The target is the OBG-type G domain of the GTPase Obg from Mycoplasmoides gallisepticum: ANVGIVGYPNAGKSTLISKLSNAKPKIANYQFTTLVPILGIVENNDKRLVFADIPGLIENASEGYGLGHDFLRHVERCEVLIHLISMNPLDHDDVIDAYEKIMTELRKYSQLLVNKKMLVVANKMDVEGASENFNKLRSYLAKKGIDISSISAINGDVNNLVDRVFDLYQ

The starting design is a 79-residue minibinder: HKTPAELGYSPEELKELRKFVRYLVKKGRKYGGDEEKFQRAYARGARKYLKIWDKLMDVASENEDIVYVYNDLVEEAAQ

This is the structural model for those sequences.
Amino acid sequence: ANVGIVGYPNAGKSTLISKLSNAKPKIANYQFTTLVPILGIVENNDKRLVFADIPGLIENASEGYGLGHDFLRHVERCEVLIHLISMNPLDHDDVIDAYEKIMTELRKYSQLLVNKKMLVVANKMDVEGASENFNKLRSYLAKKGIDISSISAINGDVNNLVDRVFDLYQ
Amino acid sequence: HKTPAELGYSPEELKELRKFVRYLVKKGRKYGGDEEKFQRAYARGARKYLKIWDKLMDVASENEDIVYVYNDLVEEAAQ
Repeated sequence: ANVGIVGYPNAGKSTLISKLSNAKPKIANYQFTTLVPILGIVENNDKRLVFADIPGLIENASEGYGLGHDFLRHVERCEVLIHLISMNPLDHDDVIDAYEKIMTELRKYSQLLVNKKMLVVANKMDVEGASENFNKLRSYLAKKGIDISSISAINGDVNNLVDRVFDLYQ
Repeated sequence: HKTPAELGYSPEELKELRKFVRYLVKKGRKYGGDEEKFQRAYARGARKYLKIWDKLMDVASENEDIVYVYNDLVEEAAQ
């Protein structure tokens, strides 16, 4: 895939692809299909890229509890990564920890992956408490020189994310 | 749209991809309320079908038409 979306299953990866792509299964709204990885075609100014929901990384994936190292090479083949993180307080006790756990799994696979073209994207900004989590994570990442975008995939409020991905891909 | 053969799939490889997709849908149904159990079942299936999953992601980097093939297989498995 050209663009990989990484993050916990609760990040809204499949919802984001469904909102951005017109090439999705008719059954995308079935409950069980939200856990099955999907592929989408995203078009911007007559250019098209394939977006893939990279199966969720869970803590200790490199130690055998998740998809393992064999699967992380698909992350390596993407030209651009979207690190999608839910800002819903019910999804994470600590959004900084959620960010770092995914980055730790990527780092364990290959130190070079942490330098890959990546957009960090805060999702679920539509829920109560999301702004506080966003501000906390944004402040943390600013100390590392990392910018973060905010969206609500379910509401279609993607805040020029497509433009940013296509610009970064080029 | 390109056919699976035009995307580089032999009949045997397409059959394996269909098996993998059927496995994923089955586990999604079984573990839909338990994402950790699903992710573990997915990881086991991905290791079993590693070559065909690897090919899917490689083709997806080069040919967007694979998206239609994959989505058709998901819909087929969900029926």

The site runs from the target loop at A23 to I27, across a largely hydrophobic stretch from L35 to I41, to a helix bearing D70, F71, R73, H74 and R77. The binder meets it with helices 2, 3 and 4. All structures and outcomes described here are computed predictions, and no binding has been measured. Each trial applies one or more edits to the running best.

Relative to the running best, here the starting design, L24W+A78M is predicted to bind about the same. In helix 1, tryptophan rests against target V36 and P37, which leucine only grazes. Near the end of helix 4, methionine exchanges target I27 for Y30 and F32, while binder A43 loses target L67. The added bulk brings no net benefit, and neither edit is kept.

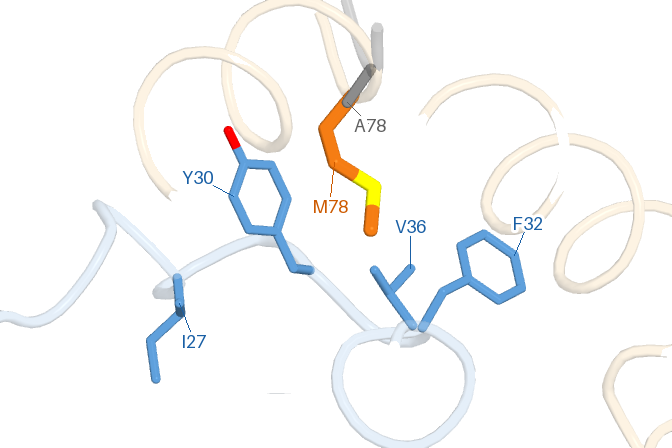
The A78M edit beside target I27, Y30, F32 and V36, with the old side chain in grey, the new one in orange and target residues in blue. Only one of the repeated predictions is pictured each time, with dashes for its possible hydrogen bonds; a bond that most other predictions lack is treated as absent in the text.

With A43S, computed binding comes out about equal to the running best. This helix 2 position gives up a nonpolar contact with target L67 for a hydrogen bond to the backbone of target G66. The two may be of similar worth, and alanine stays.

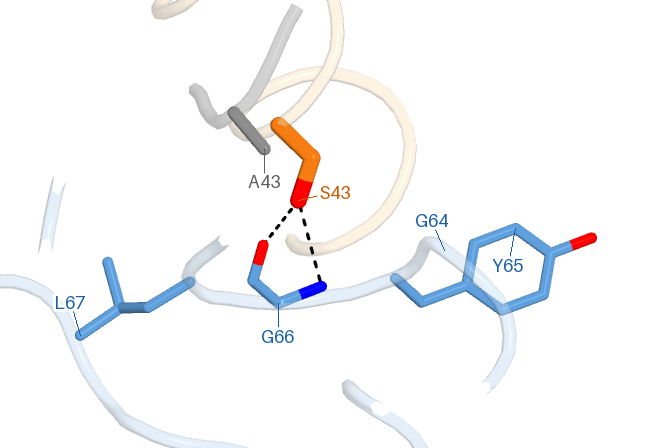
The A43S edit with target G64, Y65, G66 and L67.

Were the binder to take on L50H, the expected result would be an improvement in binding. Leucine in helix 3 lies against target D70, whereas histidine only brushes D70 and R73, so the contacts do not explain the gain. A polar ring may simply be more at ease than leucine beside these charges. L50H is carried forward.

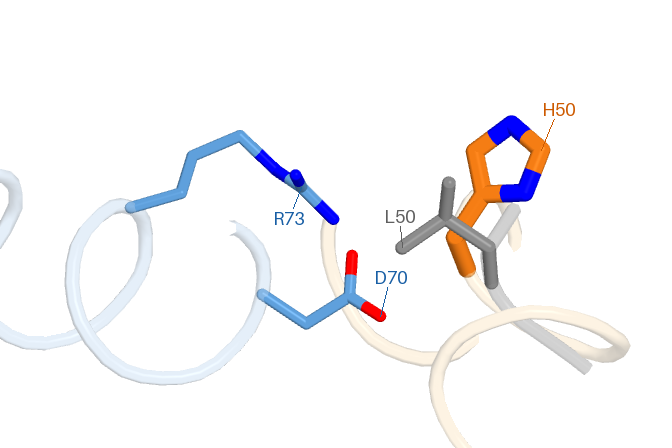
The L50H edit with target D70 and R73.

For R47K+A60F, the prediction is slightly improved binding. In helix 3, alanine touches only target A1, but phenylalanine reaches N2, L39, V50, F51 and A52, a mostly hydrophobic patch suited to an aromatic ring. In helix 2, position 47 loses its backbone hydrogen bond to target D70. The binder also shifts, and its E35 gains hydrogen bonds to the backbone of target K13 and S14, so the small gain has several possible sources. Both edits are kept.

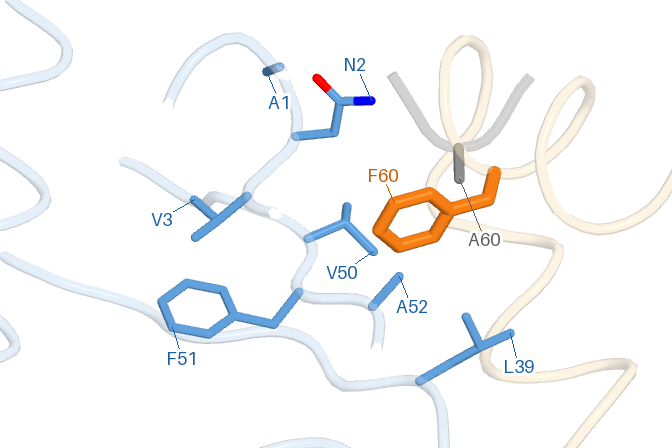
The A60F edit with target A1, N2, L39, V50, F51 and A52.

With D34L+A43V+E75M, the modelled binder appears to bind the target about as tightly. Valine settles against target P55, G56 and L67, but methionine in helix 4 abandons the glutamate's hold on target P25, K26 and I27, including a hydrogen bond to the K26 backbone. Binder loop position 34 makes no lasting contact either way. Gain and loss may cancel, and the edits are dropped.

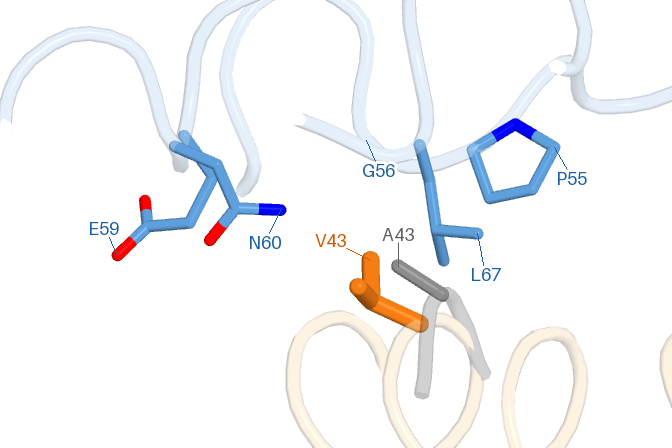
The A43V edit with target P55, G56, E59 and L67.

Under the K47R+D54S+L56M variant, interaction with the target is predicted to be favoured. The restored arginine lies along target L67 and forms a salt bridge with E63. In helix 3, serine replaces the aspartate's salt bridge to target R73 with a hydrogen bond and still bonds to H74. Methionine keeps the contact with target L39, which binder I66 now joins. The new ion pair is a plausible contributor, though no edit is tested alone. All three enter the running best.

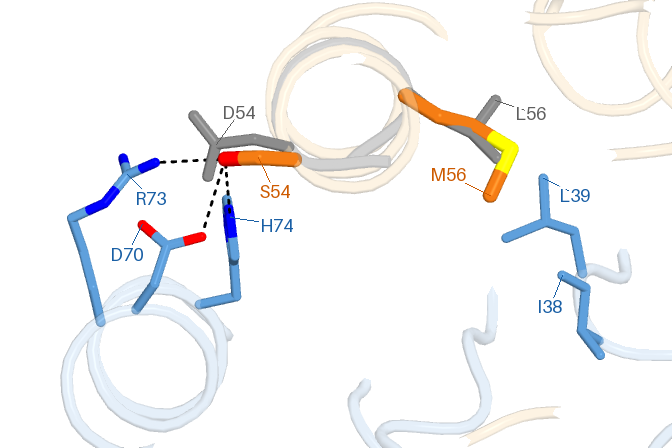
The D54S and L56M edits with target I38, L39, D70, R73 and H74.

Relative to the running best, R29I+Q39V+A43R is predicted to bind far worse. Binder Q39, in helix 2, hydrogen-bonds to target K13, S14 and D53, whereas valine retains only the contact with P9. Isoleucine finds target F32 and arginine pairs with target E59 and E63, but the binder loses salt bridges to target R73 and R77. Stripping polar groups of their partners probably costs more than the new contacts repay. The edits are discarded.

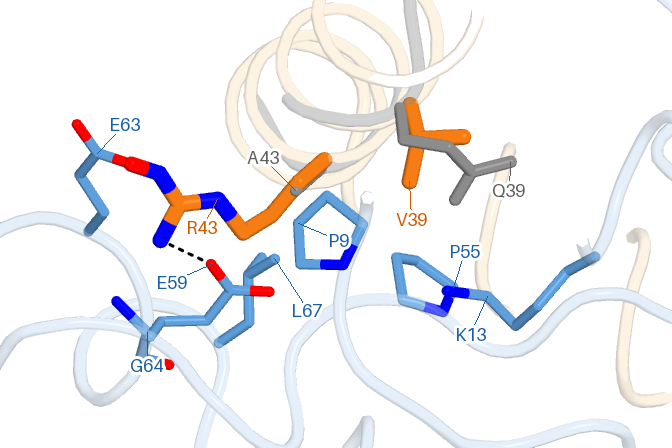
The A43R and Q39V edits with target P9, K13, P55, E59 and E63.

With G28V+Q39H+E64D, computed binding comes out weaker than for the running best. Valine in helix 1 gains contact with target Q31, F32, L35 and V36, and aspartate in helix 4 preserves the salt bridge to target R48. Histidine still bonds to target S14 and D53 but loses K13. That missing bond may matter again, although the other edits could share the cost. None is kept.

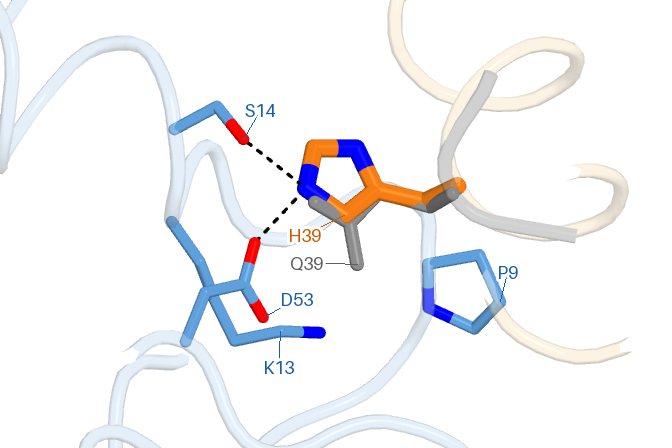
The Q39H edit with target P9, K13, S14 and D53.

Were the binder to take on L24M+G33F+A78F, the expected result would be weaker binding. Methionine meets target I38, binder F78 adds target T33 to I27, and binder F33 only skims target T34. Elsewhere, binder Y70 loses its hydrogen bond to the backbone of target V36. Replacing a loop glycine may strain the binder, but the contacts identify no single cause. The running best is unchanged.

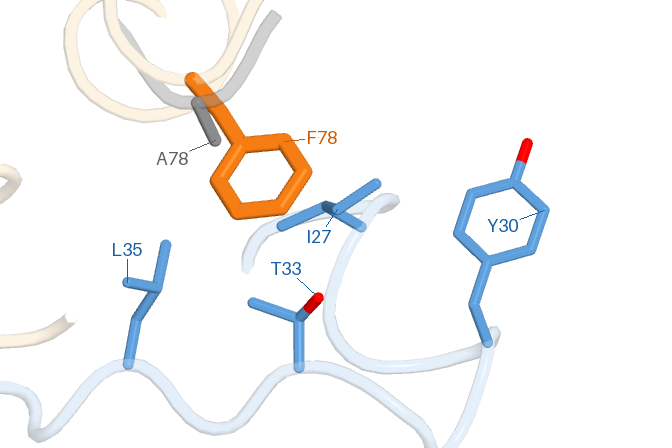
The A78F edit with target I27, Y30, T33 and L35.

For R29K+S61D+N71Q, the prediction is essentially unaffected binding. Lysine in helix 1 reaches target T34, where arginine has no stable partner. Aspartate in helix 3 forfeits the serine's hydrogen bond to target N2, and glutamine in helix 4 bonds to target Y30 instead of the A23 backbone. These exchanges seem to balance, and they are not retained.

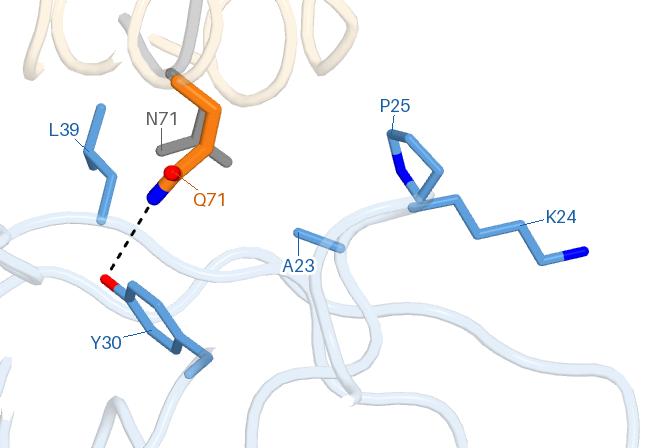
The N71Q edit with target A23, K24, P25 and Y30.

With R47N+W53F+M57Q, the modelled binder appears to hold the target about as tightly. Asparagine loses the salt bridge to target E63. In helix 3, phenylalanine covers target P55, F71 and H74 as tryptophan does, suggesting that a smaller ring can serve. Glutamine leaves target A52 and bonds to H74 and the R73 backbone, while the binder shifts and its S54 loses its bonds to those same residues. The edits are set aside.

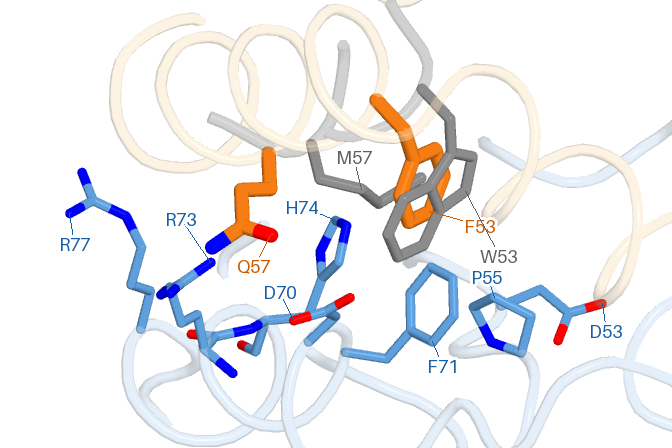
The M57Q and W53F edits with target P55, F71, R73, H74 and R77.

Under the L24I+H50G+S61D variant, interaction with the target is predicted to be disfavoured. Binder H50 by now hydrogen-bonds to target D70, and glycine removes that contact and may also loosen helix 3. This seems the likeliest cost, since isoleucine gains a firmer contact with target V36, and aspartate trades target N2 for a bond to the A1 backbone and a salt bridge with R77. The edits are not adopted.

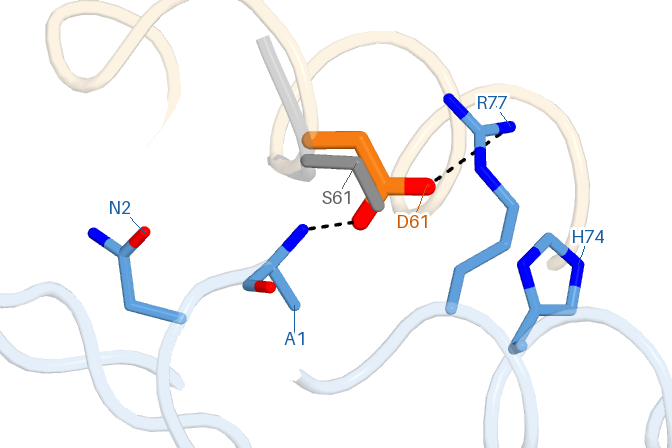
The S61D edit with target A1, N2, H74 and R77.

Relative to the running best, R29K+F60A+S61D is predicted to bind better. Lysine rests on target F32, and alanine gives up the phenylalanine's broad patch to touch only target A1. Aspartate bonds to the A1 backbone and pairs with target R77, which binder D58 and E62 release. R29K and S61D bring no gain alongside N71Q, so their value may depend on a small residue at binder position 60 or on keeping N71, or F60A may help in itself. All three edits are carried forward.

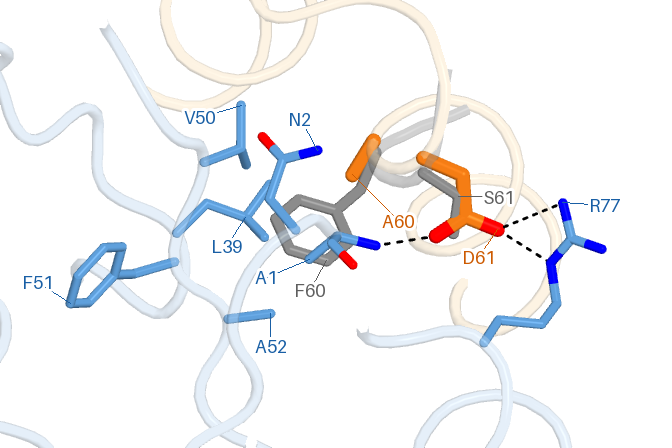
The F60A and S61D edits with target A1, N2, L39, V50 and R77.

With H50F+D61A, computed binding comes out about equal to the running best. Phenylalanine loses the hydrogen bond to target D70 but lies against both D70 and F71. Alanine still touches target A1 and R77, without the aspartate's polar bonds. Added nonpolar contact may offset these losses, and the running best stands.

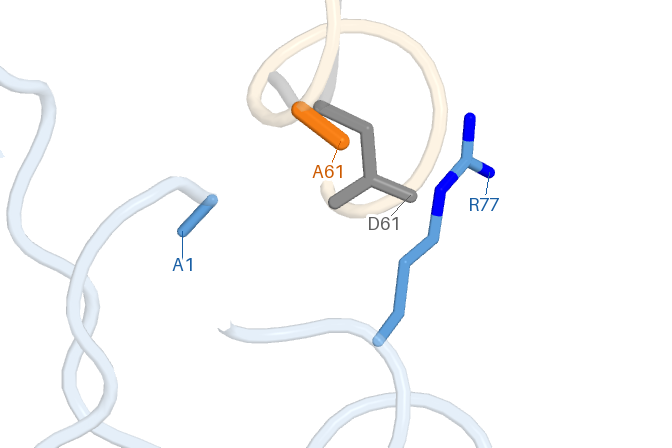
The D61A edit with target A1 and R77.

Were the binder to take on Q39E, the expected result would be little change in binding. Glutamate, nearly the same shape as glutamine, forms a salt bridge with target K13 and bonds to the S14 backbone. It also brings a negative charge close to target D53, which may cancel the attraction. Glutamine stays.

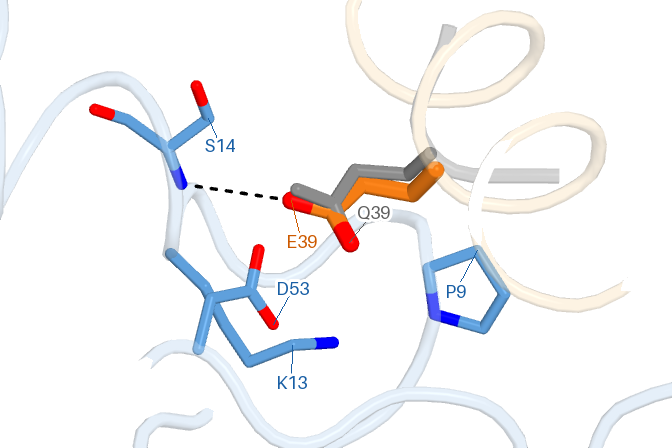
The Q39E edit with target P9, K13, S14 and D53.

The overall best design carries R29K+L50H+D54S+L56M+S61D and is predicted to bind far better than the start, with a confidently modelled interface: HKTPAELGYSPEELKELRKFVRYLVKKGKKYGGDEEKFQRAYARGARKYHKIWSKMMDVADENEDIVYVYNDLVEEAAQ

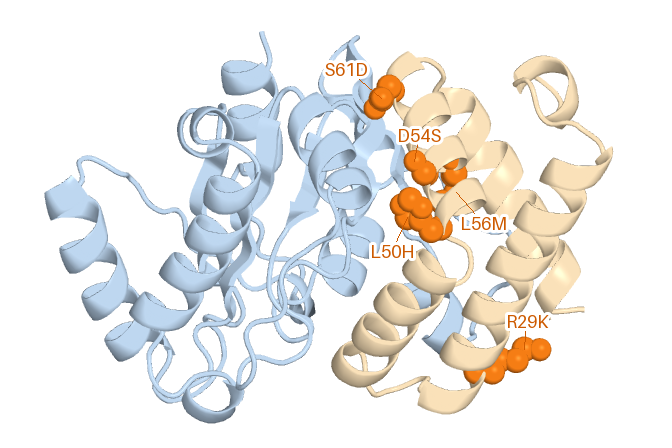
The final complex, with the target in pale blue, the binder in pale orange and side chains that differ from the start as orange spheres.

The predictions favour a binder with a hydrophobic centre and well-matched polar edges. In the centre, aromatic binder residues F38, Y42, W53 and Y70, with nonpolar M56, M57 and V67, cover target L35 to I41, P55, F71 and H74, although several of these binder positions are never varied. At one edge, binder E35 bonds to the backbone of target K13 to T15, and position 39 does best with glutamine or glutamate reaching target K13. Beside the target's D70 to R77 helix, the favoured binder set is H50, S54 and D61, with a small A60. Only L50H is shown to help on its own, and F50 with A61 does about as well as H50 with D61. In helix 4, an acid at position 64 pairs with target R48, while polar N71 and E75 hold the backbone of target A23 and K26.

The predictions disfavour combinations that cut binder position 39 off from target K13, put glycine at position 50, or replace the binder's glycines at 28 and 33 with larger residues, though none of these changes is tested alone. Extra bulk and extra contacts do not by themselves improve predicted binding.